# Fitting a nanobody to seryl-tRNA synthetase

An isoleucine juts from a helix of our target, a stretch of seryl-tRNA synthetase from Streptosporangiaceae. The starting nanobody surrounds this greasy side chain with its framework and all three binding loops, CDR1, CDR2 and CDR3. From there, CDR3 reaches along the helix.

Target sequence: MSTDDELRQVEEDLARLRAQNKEVREQIGDIGATDPIEIGAMIAMADEQEQLINELERRRDELRRRLTQS

Starting nanobody: QWQLVESGGGLVQAGGSLRLSCTASGFTISTVNMGWYRQTAGNEREWVAAIIFIDILAYADSVKGRFTISRDNAKNTVYLQMNSLKPEDTAVYYCAAAVYSRGPTFTIKKYWGQGTPVTVSS

That isoleucine is Ile37, with residues numbered sequentially along each chain rather than by an antibody scheme. All structures and binding outcomes here are computed estimates, and none has been measured. Each variant is made from and compared with the parent, the best design so far.

## CDR3 along the helix

Y100R ranks worse than the parent. The binder's Tyr100 lays its ring against the target's Ala44, Met45 and Glu48, and hydrogen bonds to that glutamate. Arginine could in principle pair with the acid, but it has no reliable placement, suggesting that charge cannot replace the ring.

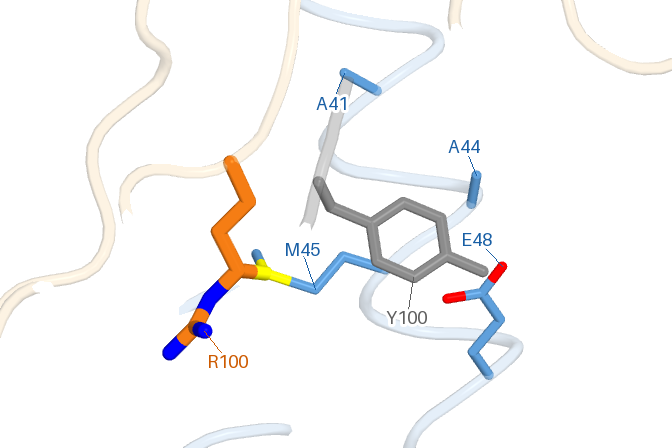
Y100R, with the old side chain in gray, the new one in orange, and target residues Ala41, Ala44, Met45 and Glu48 in blue. In every panel, a dashed line is a polar contact in that particular model; the text follows the consensus of the predictions, so the two can differ.

Y100V is also a poorer predicted binder. Its contacts are uncertain, but valine cannot make tyrosine's hydrogen bond and is probably too short to cover the same surface.

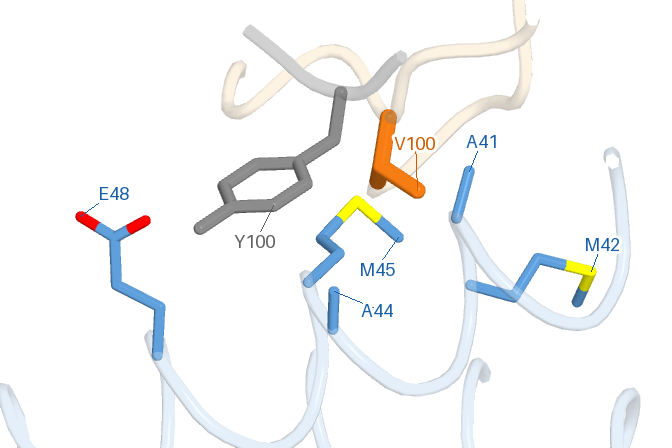
Y100V laid onto the parent's pose, near target Ala44, Met45 and Glu48.

## Around the target's Ile37

With A98E, the nanobody is less likely to bind, by the model. Ala98, at the base of CDR3, sits against the target's Ile37. No dependable pose emerges for glutamate, which plausibly brings too much bulk, as well as a charge, to a snug nonpolar spot.

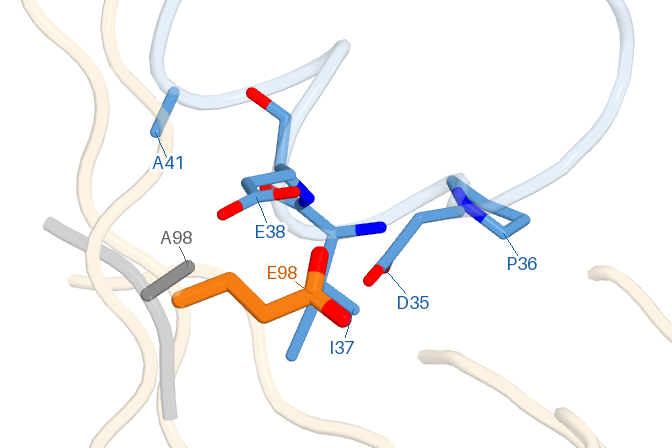
A98E overlaid on the parent's pose, beside target Asp35, Ile37 and Glu38.

G35N, in CDR1, ranks worse. The binder's Gly35 only grazes the target's Ile37. Asparagine's position is unresolved, though there may simply be little room for a side chain here.

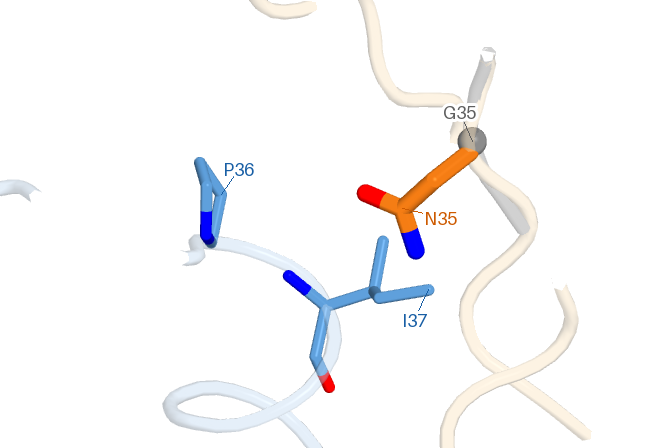
G35N laid onto the parent's pose, with target Pro36 and Ile37.

The CDR2 swap I52A is expected to give a weaker binder. Ile52 leans on the target's Ile37, and trimming it to alanine leaves the model unsure of the fit. The likely cost is lost hydrophobic contact.

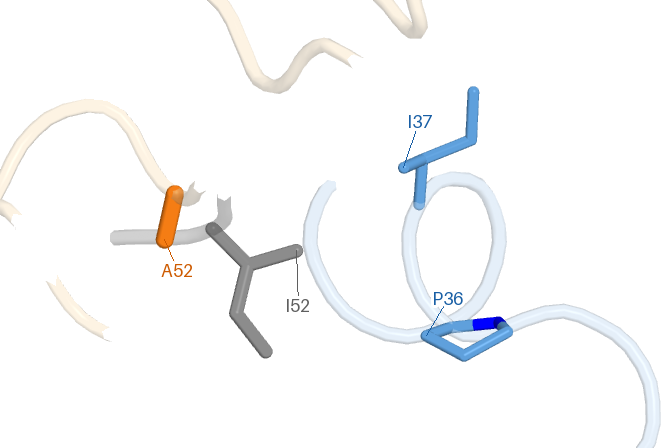
I52A in the parent's pose, next to target Pro36 and Ile37.

Next door, F53T ranks about the same, so the parent stays. Phe53 rests on the target's Gly40 and Ile43, while threonine finds no lasting partner. The ring's contacts apparently contribute little.

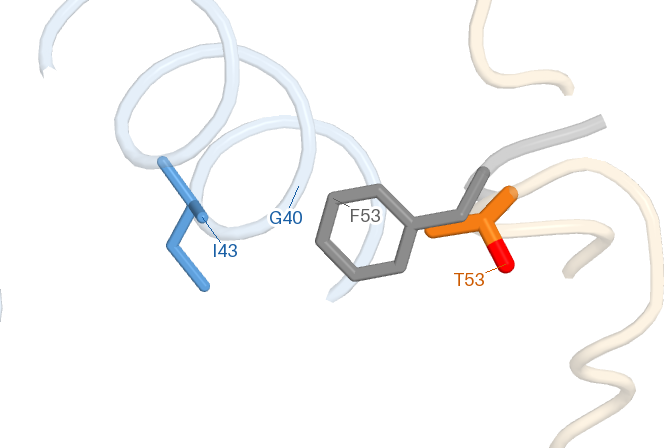
F53T beside target Gly40 and Ile43.

## Across the helix face

G35L/I52F/V99W/Y100R is a far poorer predicted binder. In the parent, Gly35 and Ile52 border the target's Ile37, Val99 brushes its Ala41, and Tyr100 bonds to its Glu48. The variant cannot be placed with confidence. Three larger side chains may crowd the interface, but Y100R is already unfavorable alone, so the blame cannot be apportioned.

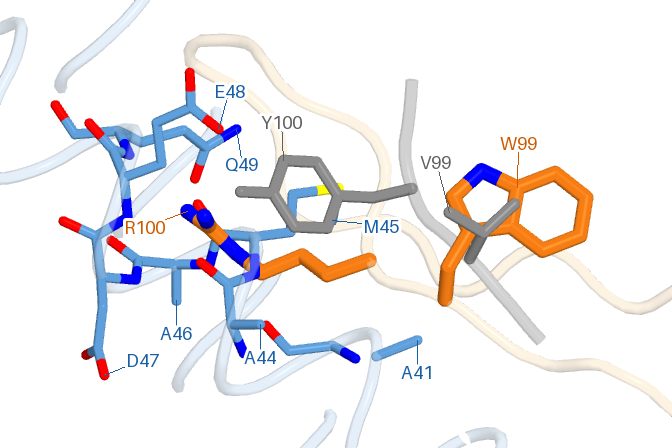
Y100R and V99W laid onto the parent's pose, along target Ala41, Met45 and Glu48.

R102V ranks worse. Arg102, in CDR3, forms a salt bridge with the target's Glu48. The new geometry is uncertain, but a short, neutral valine cannot keep that charge pair, which probably explains the drop.

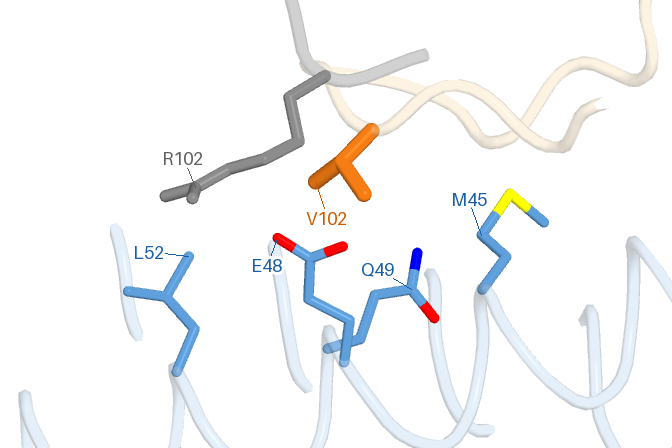
R102V overlaid on the parent's pose, near target Glu48, Gln49 and Leu52.

The model finds A96R/V99L/R102E/F106V less likely to bind. The binder's Ala96 and Val99 only skim the target, whereas Arg102 pairs with Glu48 and Phe106 nestles among the target's Leu17, Met45, Glu48, Gln49 and Leu52. No trustworthy pose results. Setting acid against acid and removing a large ring are both plausible costs, though neither is tested alone.

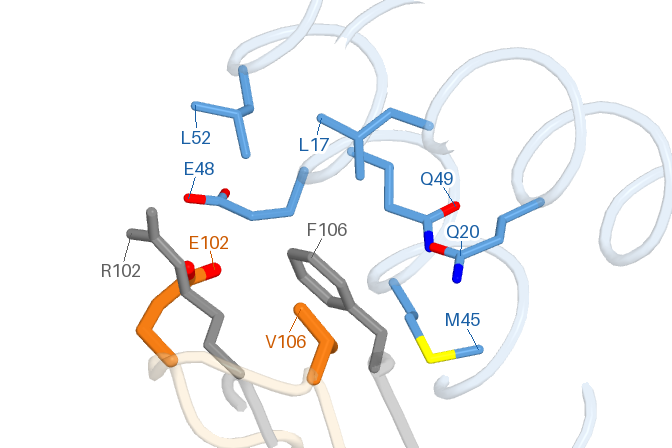
F106V and R102E with target Leu17, Met45, Glu48 and Leu52.

## The tip of CDR3

T105Y ranks better and becomes the parent. Thr105 hardly reaches the target's Gln20, while tyrosine lies against both Gln20 and Arg16. Hydrogen bonds also appear elsewhere, from the binder's Asn33 to the backbone of target Ile37, and from the backbone of binder Phe106 to Gln20. A broad ring suits these long polar side chains and may help seat the whole loop.

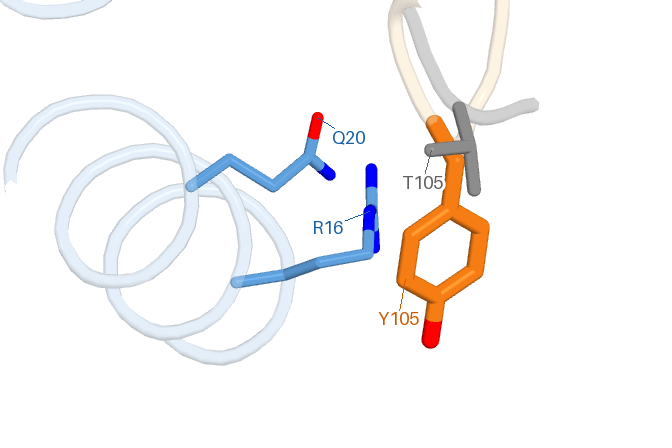
T105Y beside target Arg16 and Gln20.

F106W is expected to be a stronger binder, and it too is carried forward. Tryptophan keeps phenylalanine's contacts with the target's Leu17, Met45, Glu48 and Gln49, plus the backbone hydrogen bond to Gln20. The binder's Lys110 gains contact with target Glu38, but positions 102 and 106 let go of Leu52, and Tyr105 leaves Arg16. The contacts alone do not explain the gain; perhaps the larger ring fills its space more fully.

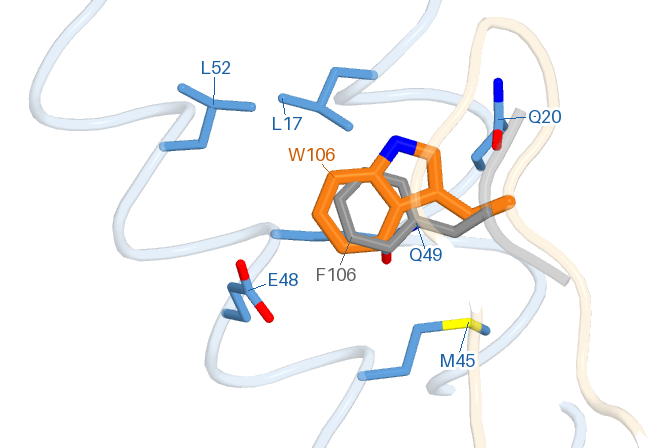
F106W among target Leu17, Gln20, Met45, Glu48, Gln49 and Leu52.

N33I/M34K/Y105K/W106K ranks far worse. In CDR1, it removes the Asn33 side chain that bonds to the target's Ile37 backbone and puts a charge at position 34, where methionine scarcely meets the target. In CDR3, lysines replace both tip rings. The model settles on no clear arrangement, and lost ring contacts are only one possible cause.

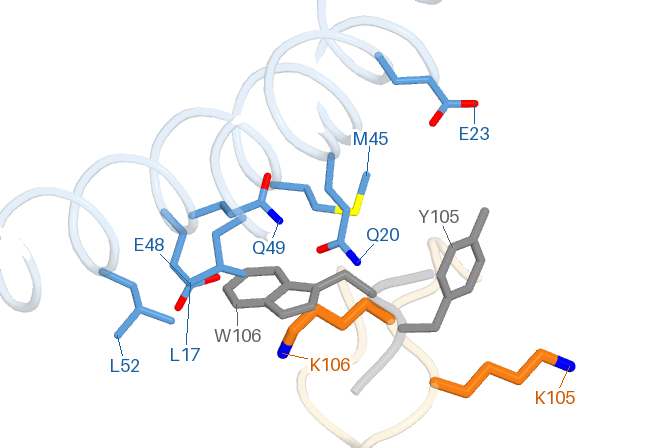
W106K and Y105K near target Leu17, Gln20, Glu23 and Met45.

## The rim and the hydrophobic center

F53H/V99T/P104T/K110R is a better predicted binder, and all four swaps pass into the parent. His53 gives up phenylalanine's hold on the target's Gly40 and Ile43, while Thr99, like valine, just brushes Ala41. Thr104 keeps proline's backbone hydrogen bond to target Gln20 and trades the one to Arg16 for close packing. Arg110 preserves lysine's salt bridges to target Asp35 and Glu38, though it no longer nestles against the latter.

Elsewhere, the binder's Ile52 picks up target Pro36, Tyr105 regains Arg16, and Asn33 loses Gly40. A closer fit around Arg16 may help, but no single swap can take the credit.

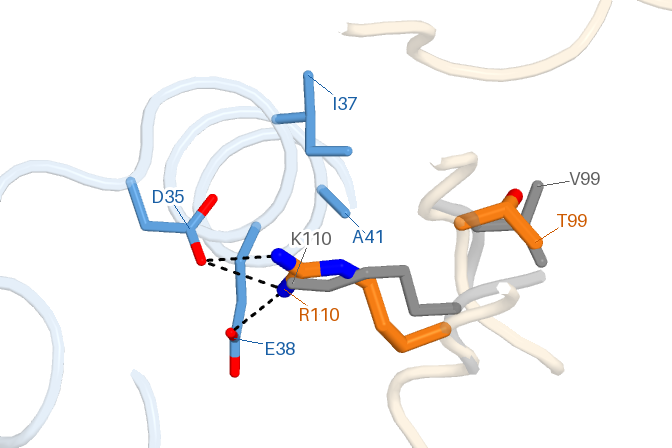
K110R and V99T with target Asp35, Ile37, Glu38 and Ala41.

A98T makes binding far less likely, by the model. Alanine's methyl group meets the target's Ile37, and threonine cannot be reliably positioned there. Since both a charged and a neutral replacement fare poorly, size looks like the constraint.

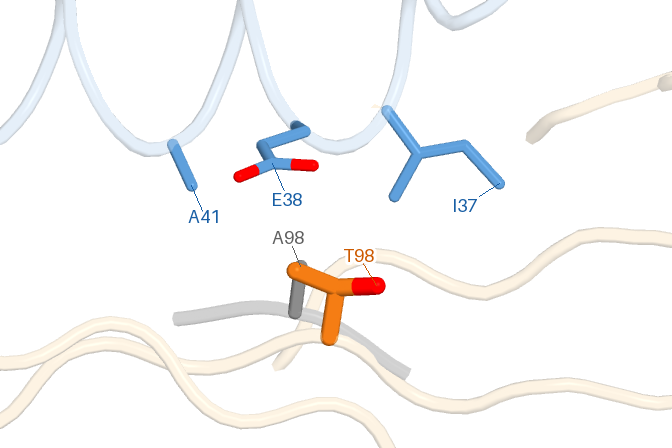
A98T next to target Ile37, Glu38 and Ala41.

N33D/D55G/W106Y/I108L is expected to be a much weaker binder. The parent's Asp55 has no regular target partner, but Asn33 bonds to the target's Ile37 backbone, Trp106 covers the patch around Leu17 and Met45, and Ile108 tucks against Ala41, Met42 and Met45. The new contacts are unresolved. Aspartate lacks asparagine's hydrogen bond donor, tyrosine is smaller than tryptophan, and leucine branches differently from isoleucine, so even these mild-looking swaps could add up.

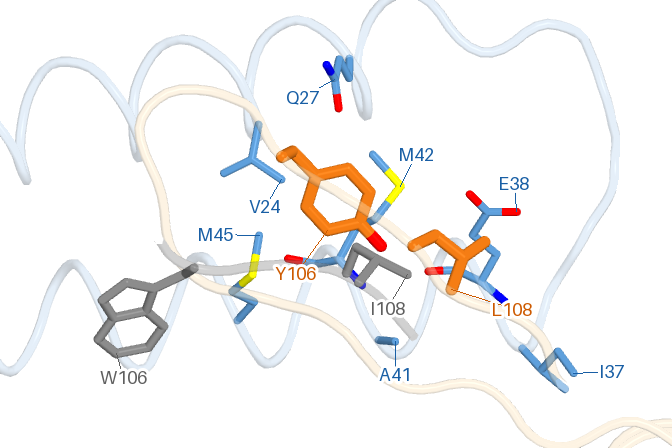
W106Y and I108L laid onto the parent's pose, with target Val24, Gln27, Ala41, Met42 and Met45.

W106N ranks far worse. Tryptophan spans the target's Leu17, Met45, Glu48 and Gln49, whereas asparagine yields no convincing pose. A small polar amide presumably leaves too much of that patch uncovered.

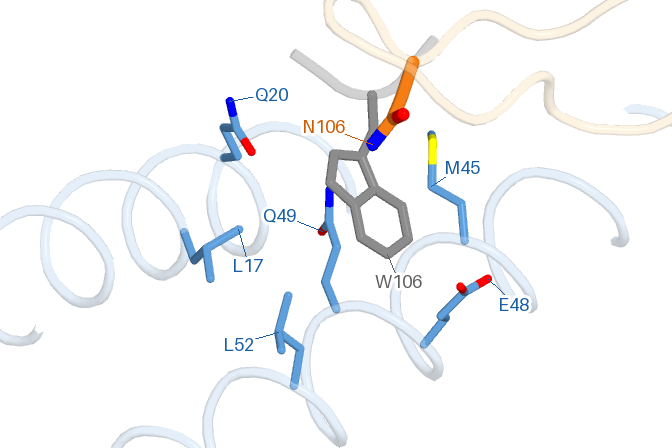
W106N among target Leu17, Gln20, Met45, Glu48 and Gln49.

## What this surface wants

The best design overall carries F53H/V99T/P104T/T105Y/F106W/K110R. It ranks far better than the start, and its interface is predicted with confidence.

Final nanobody: QWQLVESGGGLVQAGGSLRLSCTASGFTISTVNMGWYRQTAGNEREWVAAIIHIDILAYADSVKGRFTISRDNAKNTVYLQMNSLKPEDTAVYYCAAATYSRGTYWTIKRYWGQGTPVTVSS

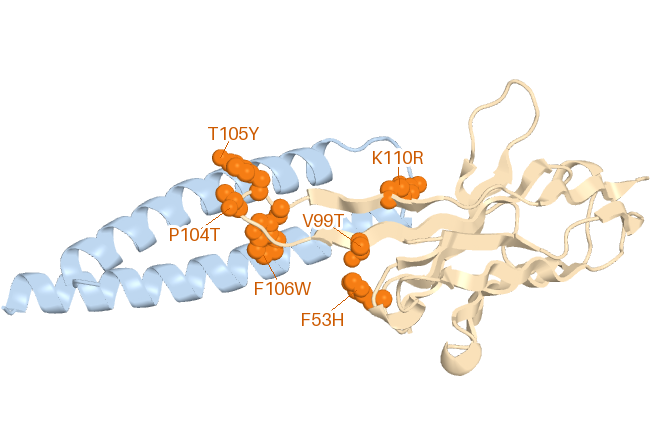
The final complex, with the target in pale blue, the binder in pale orange and side chains that differ from the start as orange spheres.

The predictions favor a close-fitting pocket around the target's Ile37, with the binder's Gly35 and Ala98 kept tiny and Ile52 supplying a hydrophobic wall. Asn33 and the framework's Tyr37 and Trp47 complete this end of the modelled interface, though none is tested alone.

Along the helices, they favor aromatic CDR3 residues: Tyr100 over the target's Ala44, Met45 and Glu48, Tyr105 against Arg16 and Gln20, and Trp106 across Leu17 and Met45, with hydrophobic Ile108 alongside. Positive binder residues meet the target's acids, Arg102 at Glu48 and Arg110 at Asp35 and Glu38. Binder position 53 appears forgiving.

By these predictions, the swaps to avoid are those that add bulk at binder positions 35 or 98, trim Ile52, remove the positive charge at 102, or give up the rings at 100 and 106.